The starting design is a nanobody set against a helical face and neighbouring acidic loop of a nucleotidyltransferase domain-containing protein from a Planctomycetota bacterium.

Target sequence: MVSLDRLPDLLHRELASAFPNRRLLGAWLYGSHATGRARADSDVDVAILFDGPLDPVTLFDTGCRLAAELGVPVDLVDLRRAGGLLRVEATQRGRALVPPTVEADYFITHAVADHAAFAGNRRAATAAMQEKFSAR

Starting nanobody: QVQLVESGGGLVQAGGSLRLSCAASGYTVSNYPNGWYRQAPGKERELVAGIKRRDGTTYYADSVKGRFTISRDNAKNTVYLQMNSLKPEDTAVYYCAAYIVGGNPRKYWGQGTQVTVSS

Structure prediction before any mutation:
Amino acid sequence: MVSLDRLPDLLHRELASAFPNRRLLGAWLYGSHATGRARADSDVDVAILFDGPLDPVTLFDTGCRLAAELGVPVDLVDLRRAGGLLRVEATQRGRALVPPTVEADYFITHAVADHAAFAGNRRAATAAMQEKFSAR
Amino acid sequence: QVQLVESGGGLVQAGGSLRLSCAASGYTVSNYPNGWYRQAPGKERELVAGIKRRDGTTYYADSVKGRFTISRDNAKNTVYLQMNSLKPEDTAVYYCAAYIVGGNPRKYWGQGTQVTVSS
Repeated sequence: MVSLDRLPDLLHRELASAFPNRRLLGAWLYGSHATGRARADSDVDVAILFDGPLDPVTLFDTGCRLAAELGVPVDLVDLRRAGGLLRVEATQRGRALVPPTVEADYFITHAVADHAAFAGNRRAATAAMQEKFSAR
Repeated sequence: QVQLVESGGGLVQAGGSLRLSCAASGYTVSNYPNGWYRQAPGKERELVAGIKRRDGTTYYADSVKGRFTISRDNAKNTVYLQMNSLKPEDTAVYYCAAYIVGGNPRKYWGQGTQVTVSS
């Protein structure tokens, strides 16, 4: 098994080099490596939050550089471009890789609230459909 | 032995289209990230399109977004770059790359294929 003890320091260095004009607000290890269910070929999944959206090609290349340094596949995701489910999964079920910032806490609070509203709307829509068919 | 062989380059008029192919051997294309780079004379090699392993999420440089499409065919173990609305600025040698990890992690390159877009 590959040790991820170096990940926070490597991530910080590579992200600072790749995005020198952006400020890192948060980073989370998520997926199988965060839950202890990683296989030998599992990606190291890392969610990234900066003070603005990131250039996707630069982020992709940064992930590839980290993979070479760690010796395992790495997948970096920009949370500002991610959907609500991934935002919640990474921040609620993942492990923080950097000290929490106030801005990250604010982002997380809104992501959780938005997801809860979406899930509630879907449950309400499903219930309304079931009630409609039952009344017939 | 990892090998990447590009094909499909050539001379095309501005506004035209080409599809580049990268036939891979020695690894499975869906198991590692793949990218297309280009290098114009006197310029540094630049990544223009990337595709993640497994889920196939794609990324594009701003200069080609909306015009180029990276894809892969797992059955043929081949990565493609569909290039539409070509401009003279797209003239370059195009390289397929794979980022293979495990054992001795490294980036593998093809030999390149020339694309020339005439005005």

Numbering is sequential along each chain, not by an antibody scheme. The binder's Pro33, Leu47, Tyr59 and Tyr99 cover the target helix around Val57, Phe60 and Cys64, and Tyr37 hydrogen-bonds to target Asp61. In CDR2, Lys52, Arg53 and Arg54 pair with target Asp75, Asp43 and Asp41, while CDR3 lies over the end of the helix. All structures and binding changes here are computed, not measured. Each variant is compared with the baseline, the best design so far.

## Arg106Gly

Arg106, in CDR3, has no stable contact with the target. With Arg106Gly, the binder is expected to bind more tightly, and this becomes the baseline. Glycine adds no contact, so any benefit is probably indirect, perhaps through the loop's shape.

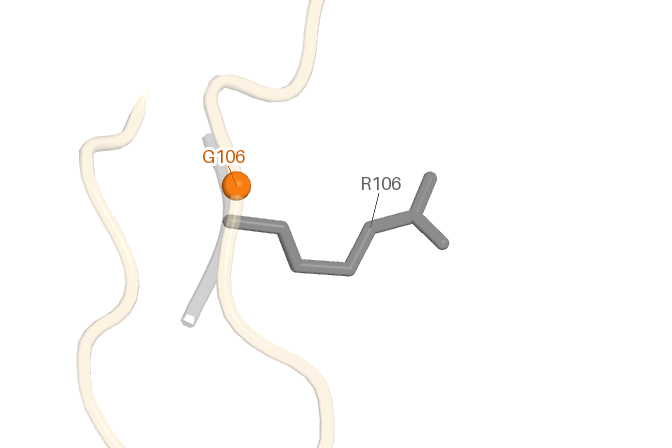
Arg106Gly, with no target residue near enough to draw; close-ups show old side chains gray, new ones orange and target residues blue. Here and below, any dashes link polar atoms that lie close in one sampled model; some don't hold up in repeat predictions, and the text doesn't count them.

## Pro33Gln/Lys52Val/Arg53Ile

Pro33, in CDR1, rests on target Phe60 and Cys64, while Lys52 and Arg53 form salt bridges to target Asp75 and Asp43. Against the baseline, predicted binding favors the baseline by a wide margin. The variant has no reliable placement. Replacing two cations with hydrocarbon beside aspartates is a likely cause, though Gln33 may contribute.

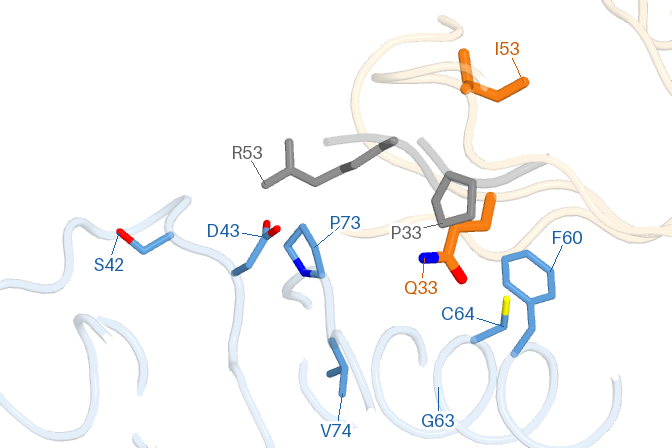
Pro33Gln and Arg53Ile near target Asp43, Phe60, Cys64 and Pro73.

## Ile51Val/Tyr99Met

Ile51, in CDR2, only grazes target Phe60; Tyr99, in CDR3, lies against Phe60 and Cys64. Predicted binding under this pair is impaired, so the baseline stays. The model cannot place the variant with confidence, leaving no contacts to tell us which substitution matters.

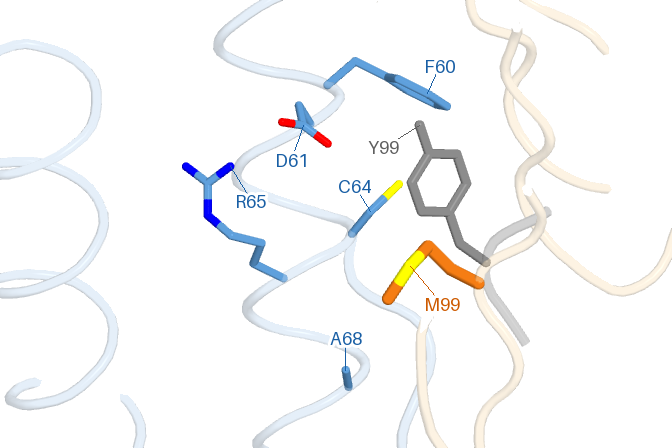
Tyr99Met near target Phe60, Asp61 and Cys64.

## Lys52Arg

Lys52 lies along target Phe60 and pairs with Asp75. Lys52Arg loosens the binder's predicted hold and is set aside. Arginine keeps the salt bridge but loses the Phe60 packing, which suggests that lysine's slimmer chain matters alongside its charge.

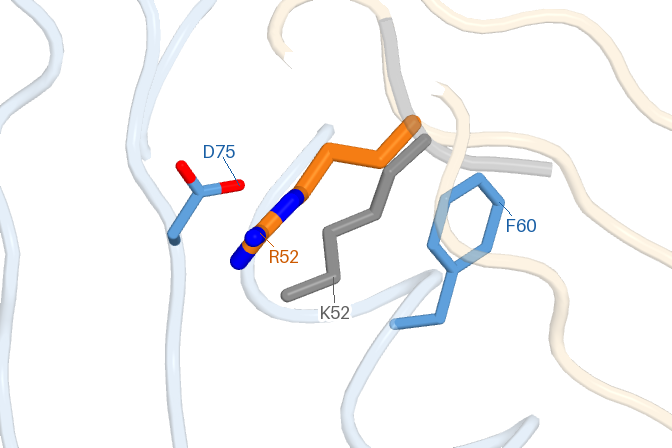
Lys52Arg beside target Phe60 and Asp75.

## Val101Thr/Lys107Arg

In CDR3, Val101 nestles against target Ala67, Gly71, Val72 and Pro73, and Lys107 pairs with target Asp61. Predicted affinity for this variant goes up, and both substitutions are kept. The new residues retain those contacts; the binder's Pro105 gains target Gly71, while Tyr99 leaves Phe60. Threonine preserves valine's branched shape and arginine offers a broader charged group, but the credit cannot be divided.

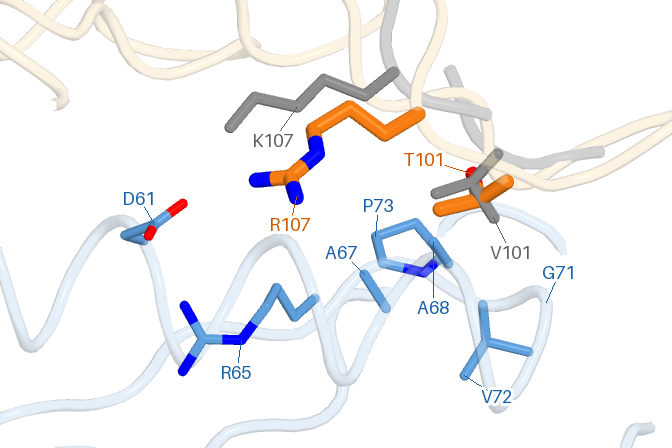
Val101Thr and Lys107Arg with target Asp61, Ala67, Gly71, Val72 and Pro73.

## Tyr32Asn/Pro33Asn/Tyr99Ile

Tyr32, in CDR1, has no consistent contact, and Pro33 sits on target Phe60 and Cys64. Tyr99 now touches Cys64 and hydrogen-bonds to Asp61. Together the substitutions render the binder more potent in predicted binding, and all three join the baseline.

Asn33 keeps proline's partners, and Ile99 keeps Cys64 without the hydrogen bond. The binder's Tyr37 now packs against target Asp61, and Arg54 packs against Asp43 and pairs with Asp45. Shedding aromatic bulk may let the binder seat differently.

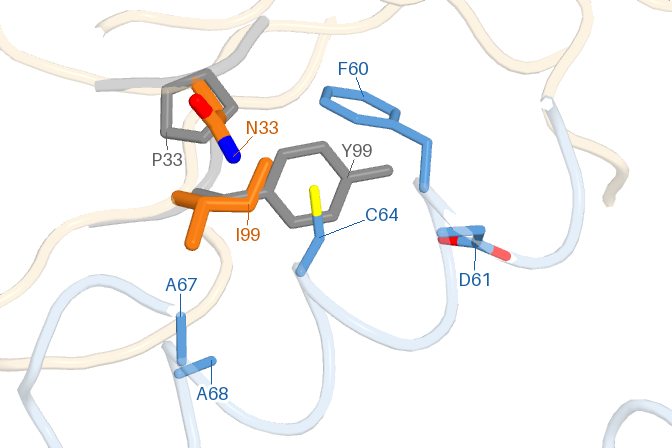
Tyr99Ile and Pro33Asn near target Phe60, Asp61 and Cys64.

## Asn33Val/Gly50Leu/Ile51Val

Asn33 contacts target Phe60 and Cys64, and in CDR2, Gly50 and Ile51 just brush Phe60. With these substitutions, the binder is expected to bind much less tightly, and none is kept. No dependable pose emerges. Leucine may crowd Phe60 where glycine leaves room, but the other changes cloud that reading.

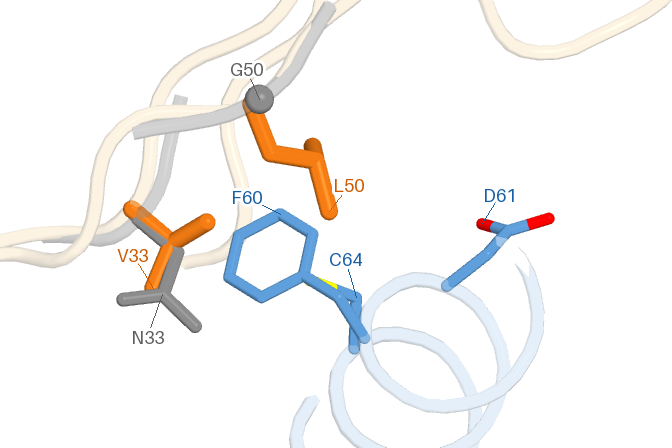
Asn33Val and Gly50Leu, overlaid on the baseline's pose, near target Phe60, Asp61 and Cys64.

## Gly106Trp

Gly106 makes only glancing contact with target Ala68. Between Gly106Trp and the baseline, the predicted advantage goes heavily to the baseline. Tryptophan does reach target Cys64, Arg65 and Ala68, but the binder loses Gly102's backbone hydrogen bond to target Gly71, along with Pro105's packing there and Tyr37's against Asp61. The ring apparently buys its contacts by displacing the loop.

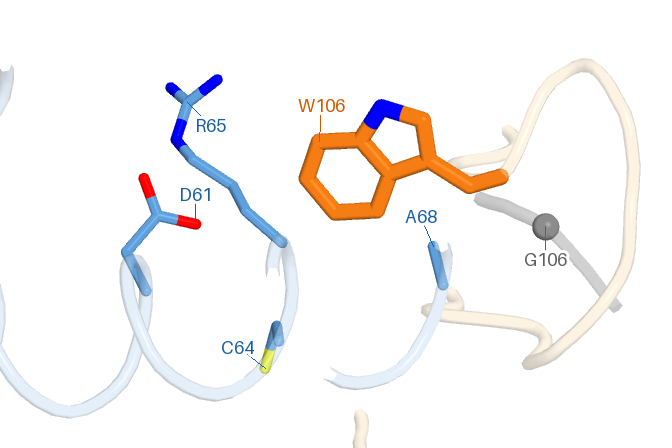
Gly106Trp against target Cys64, Arg65 and Ala68.

## Arg53Gln/Tyr59Ile/Gly106Glu

Arg53 pairs with target Asp43, hydrogen-bonds to the Asp41 backbone and rests on Pro73. Tyr59, in CDR2, covers target Pro56, Val57 and Phe60, and Gly106 skims Ala68. Predicted binding under this combination is severely impaired, and the baseline stands.

Gln53 keeps only faint contact, Ile59 retains tyrosine's partners, and Glu106 finds none. Packing also shifts along the helix. The lost salt bridge and the lost glycine are both plausible causes.

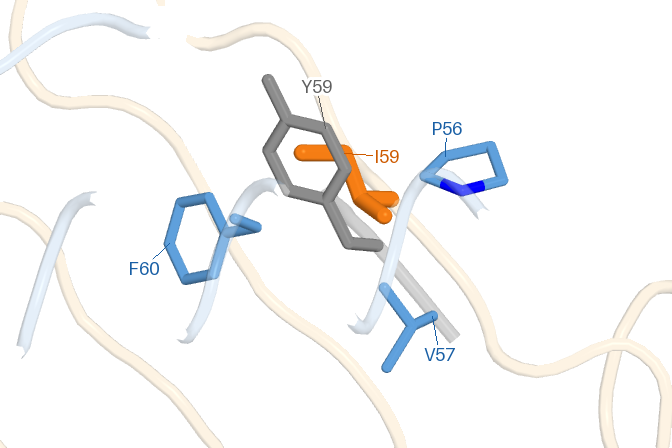
Tyr59Ile over target Pro56, Val57 and Phe60.

## Gly50Val/Ile99Val

Gly50 lies at the edge of target Phe60, and Ile99 sits on Cys64. The pair makes the predicted hold far looser and is dropped. Val50 now contacts Phe60, and Val99 adds target Ala67 and Ala68. However, the binder's Leu47 loses Phe60, and Arg54 loses its Asp43 packing and Asp45 salt bridge. A side chain at position 50 may wedge the surfaces apart, though Val99 could share the blame.

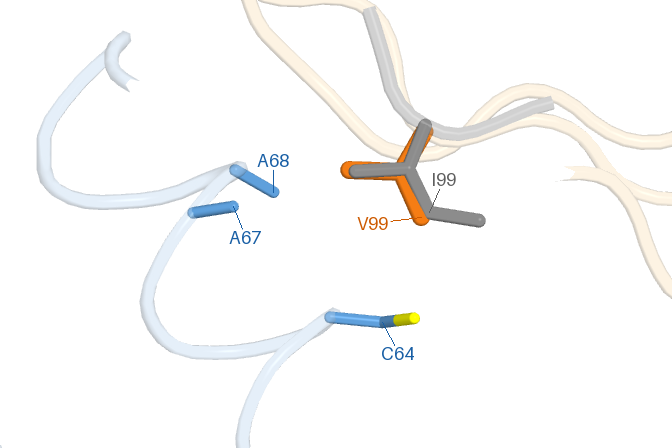
Ile99Val near target Cys64, Ala67 and Ala68.

## Asn33Phe/Ile51Val/Tyr59Phe

Asn33, Ile51 and Tyr59 all border target Phe60, with Asn33 also on Cys64 and Tyr59 on Pro56 and Val57. Predicted affinity for this variant falls sharply, so the baseline is unchanged. Its placement is uncertain. A ring at position 33 may be too bulky, although every variant carrying Val51 has also lacked a reliable pose.

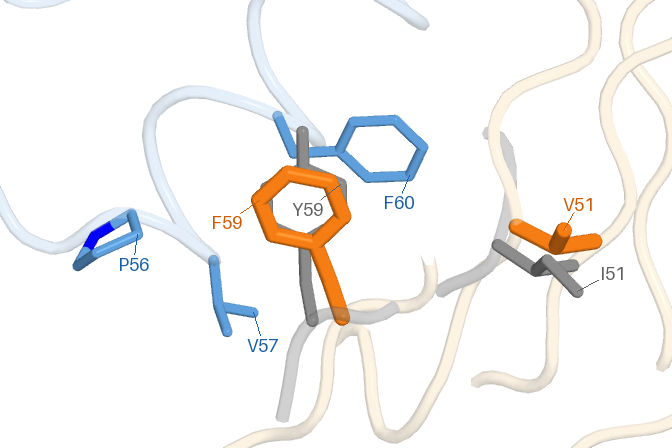
Tyr59Phe and Ile51Val near target Pro56, Val57 and Phe60.

## Arg54Lys/Thr101Met

Arg54 now pairs with target Asp43, Asp45 and Asp75, and Thr101 fits against Ala67, Gly71, Val72 and Pro73. The substitutions render the binder far less potent in predicted binding and are discarded.

Lys54 holds no lasting contact, Met101 keeps only Ala67 and Pro73, and Gly102's hydrogen bond to target Gly71 disappears. Lysine probably cannot span the carboxylates as arginine does, and methionine may be too long for this shallow site.

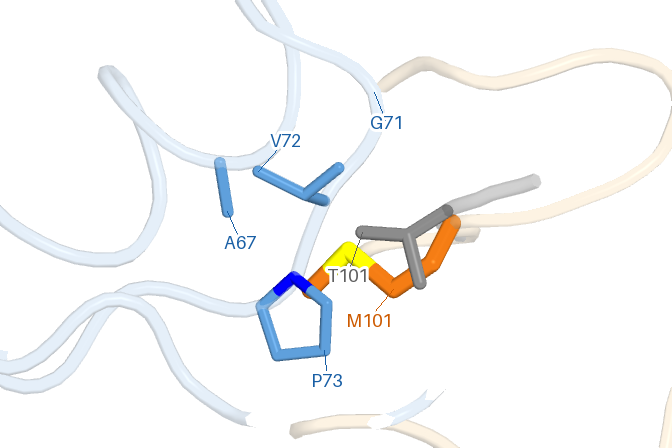
Thr101Met near target Ala67, Gly71, Val72 and Pro73.

## Gly106Arg

This restores the original residue where Gly106 grazes target Ala68. With Gly106Arg, the binder is expected to bind less tightly, so glycine stays. Arginine does no more than graze Ala68 itself, and the bond between Gly102 and target Gly71 is again lost, consistent with glycine supporting the loop's shape.

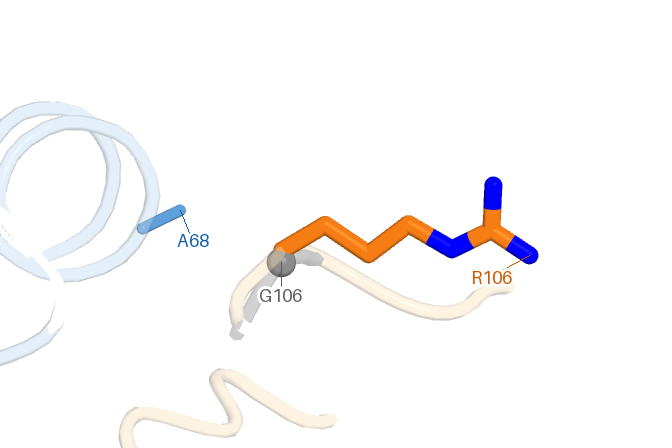
Gly106Arg beside target Ala68.

## Ser30Glu

Ser30, in CDR1, makes no regular contact with the target. Against the baseline, the predicted advantage goes to Ser30Glu, which is carried forward. Glutamate makes no regular contact either, but the binder's Arg54 switches from target Asp43 and Asp45 to Asp41. These contacts do not clearly explain the gain.

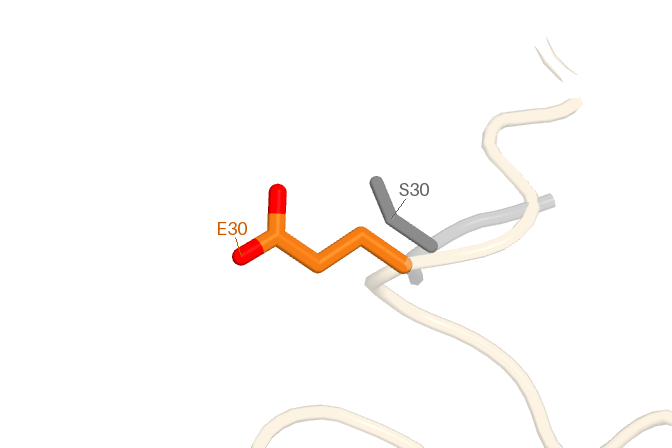
Ser30Glu, with no target residue close enough to be drawn.

## Gly106Met

Gly106 still only brushes target Ala68. Predicted binding under Gly106Met is greatly impaired, and the baseline holds. Methionine packs against target Ala68 and Gly71, but Gly102's hydrogen bond breaks, as it does with tryptophan and arginine. Even a flexible side chain seems to disturb this loop.

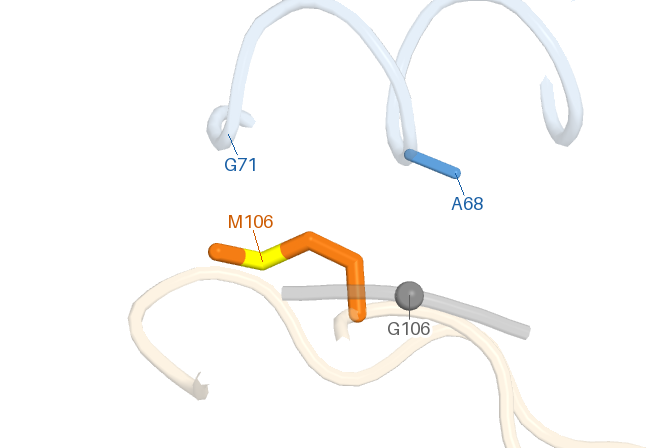
Gly106Met against target Ala68 and Gly71.

## Asn33Pro/Pro105Ser

Asn33 lies on target Phe60 and Cys64, and Pro105, in CDR3, on target Gly71. The pair leaves the predicted hold much looser and is not kept. Pro33 retains asparagine's partners, but Ser105 makes only light contact, and the binder's Lys52 slips off Phe60. Losing proline's rigidity at 105 may loosen CDR3, though the change at 33 could also matter.

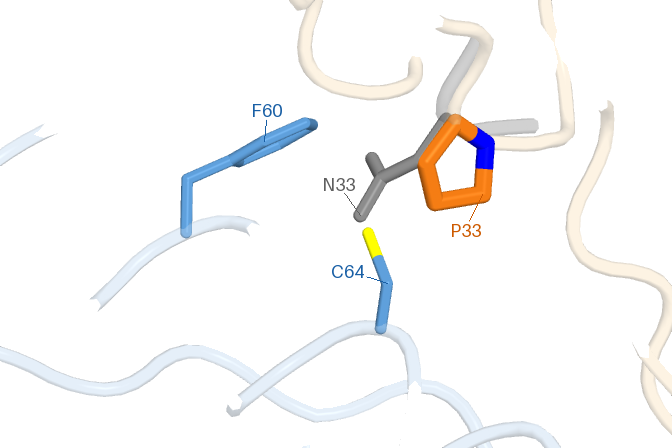
Asn33Pro beside target Phe60 and Cys64.

## What the target wants

The best design carries Ser30Glu/Tyr32Asn/Pro33Asn/Tyr99Ile/Val101Thr/Arg106Gly/Lys107Arg. It has a confidently modelled interface and is predicted to bind far better than the start.

Final sequence: QVQLVESGGGLVQAGGSLRLSCAASGYTVENNNNGWYRQAPGKERELVAGIKRRDGTTYYADSVKGRFTISRDNAKNTVYLQMNSLKPEDTAVYYCAAIITGGNPGRYWGQGTQVTVSS

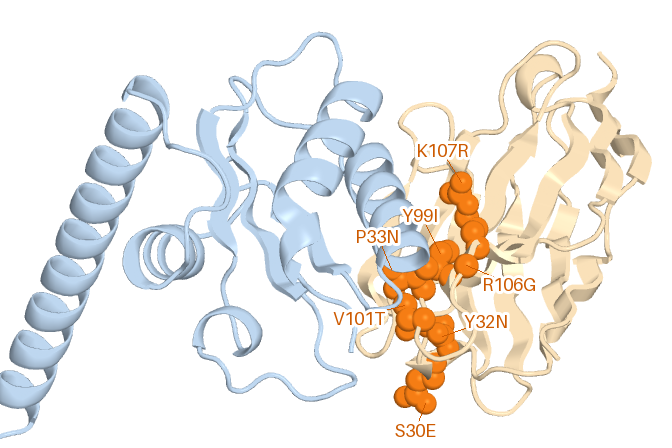
The final complex, target pale blue and binder pale orange, with side chains that differ from the start as orange spheres.

The predictions favor close, uncrowded packing around target Phe60 and Cys64, supplied by the binder's Asn33, Leu47, Tyr59 and Ile99, with Gly50 leaving room. They favor cations facing the aspartates: lysine at 52 for target Asp75, and arginines at 53 and 54 for the Asp41–Asp43 loop. Target Asp61 takes a hydrogen bond from Tyr37 and a salt bridge from Arg107.

In CDR3, they favor a small branched residue at 101, proline at 105 and glycine at 106, with Gly102's backbone bonded to target Gly71. The clearest things to avoid are a side chain at 106 and arginine at 52. Bulk at 33, 50 or 101, valine at 51 and loss of CDR2's positive charges also look unfavorable, though these appear only in combinations. Added contacts do not improve predicted binding here when they cost the existing fit.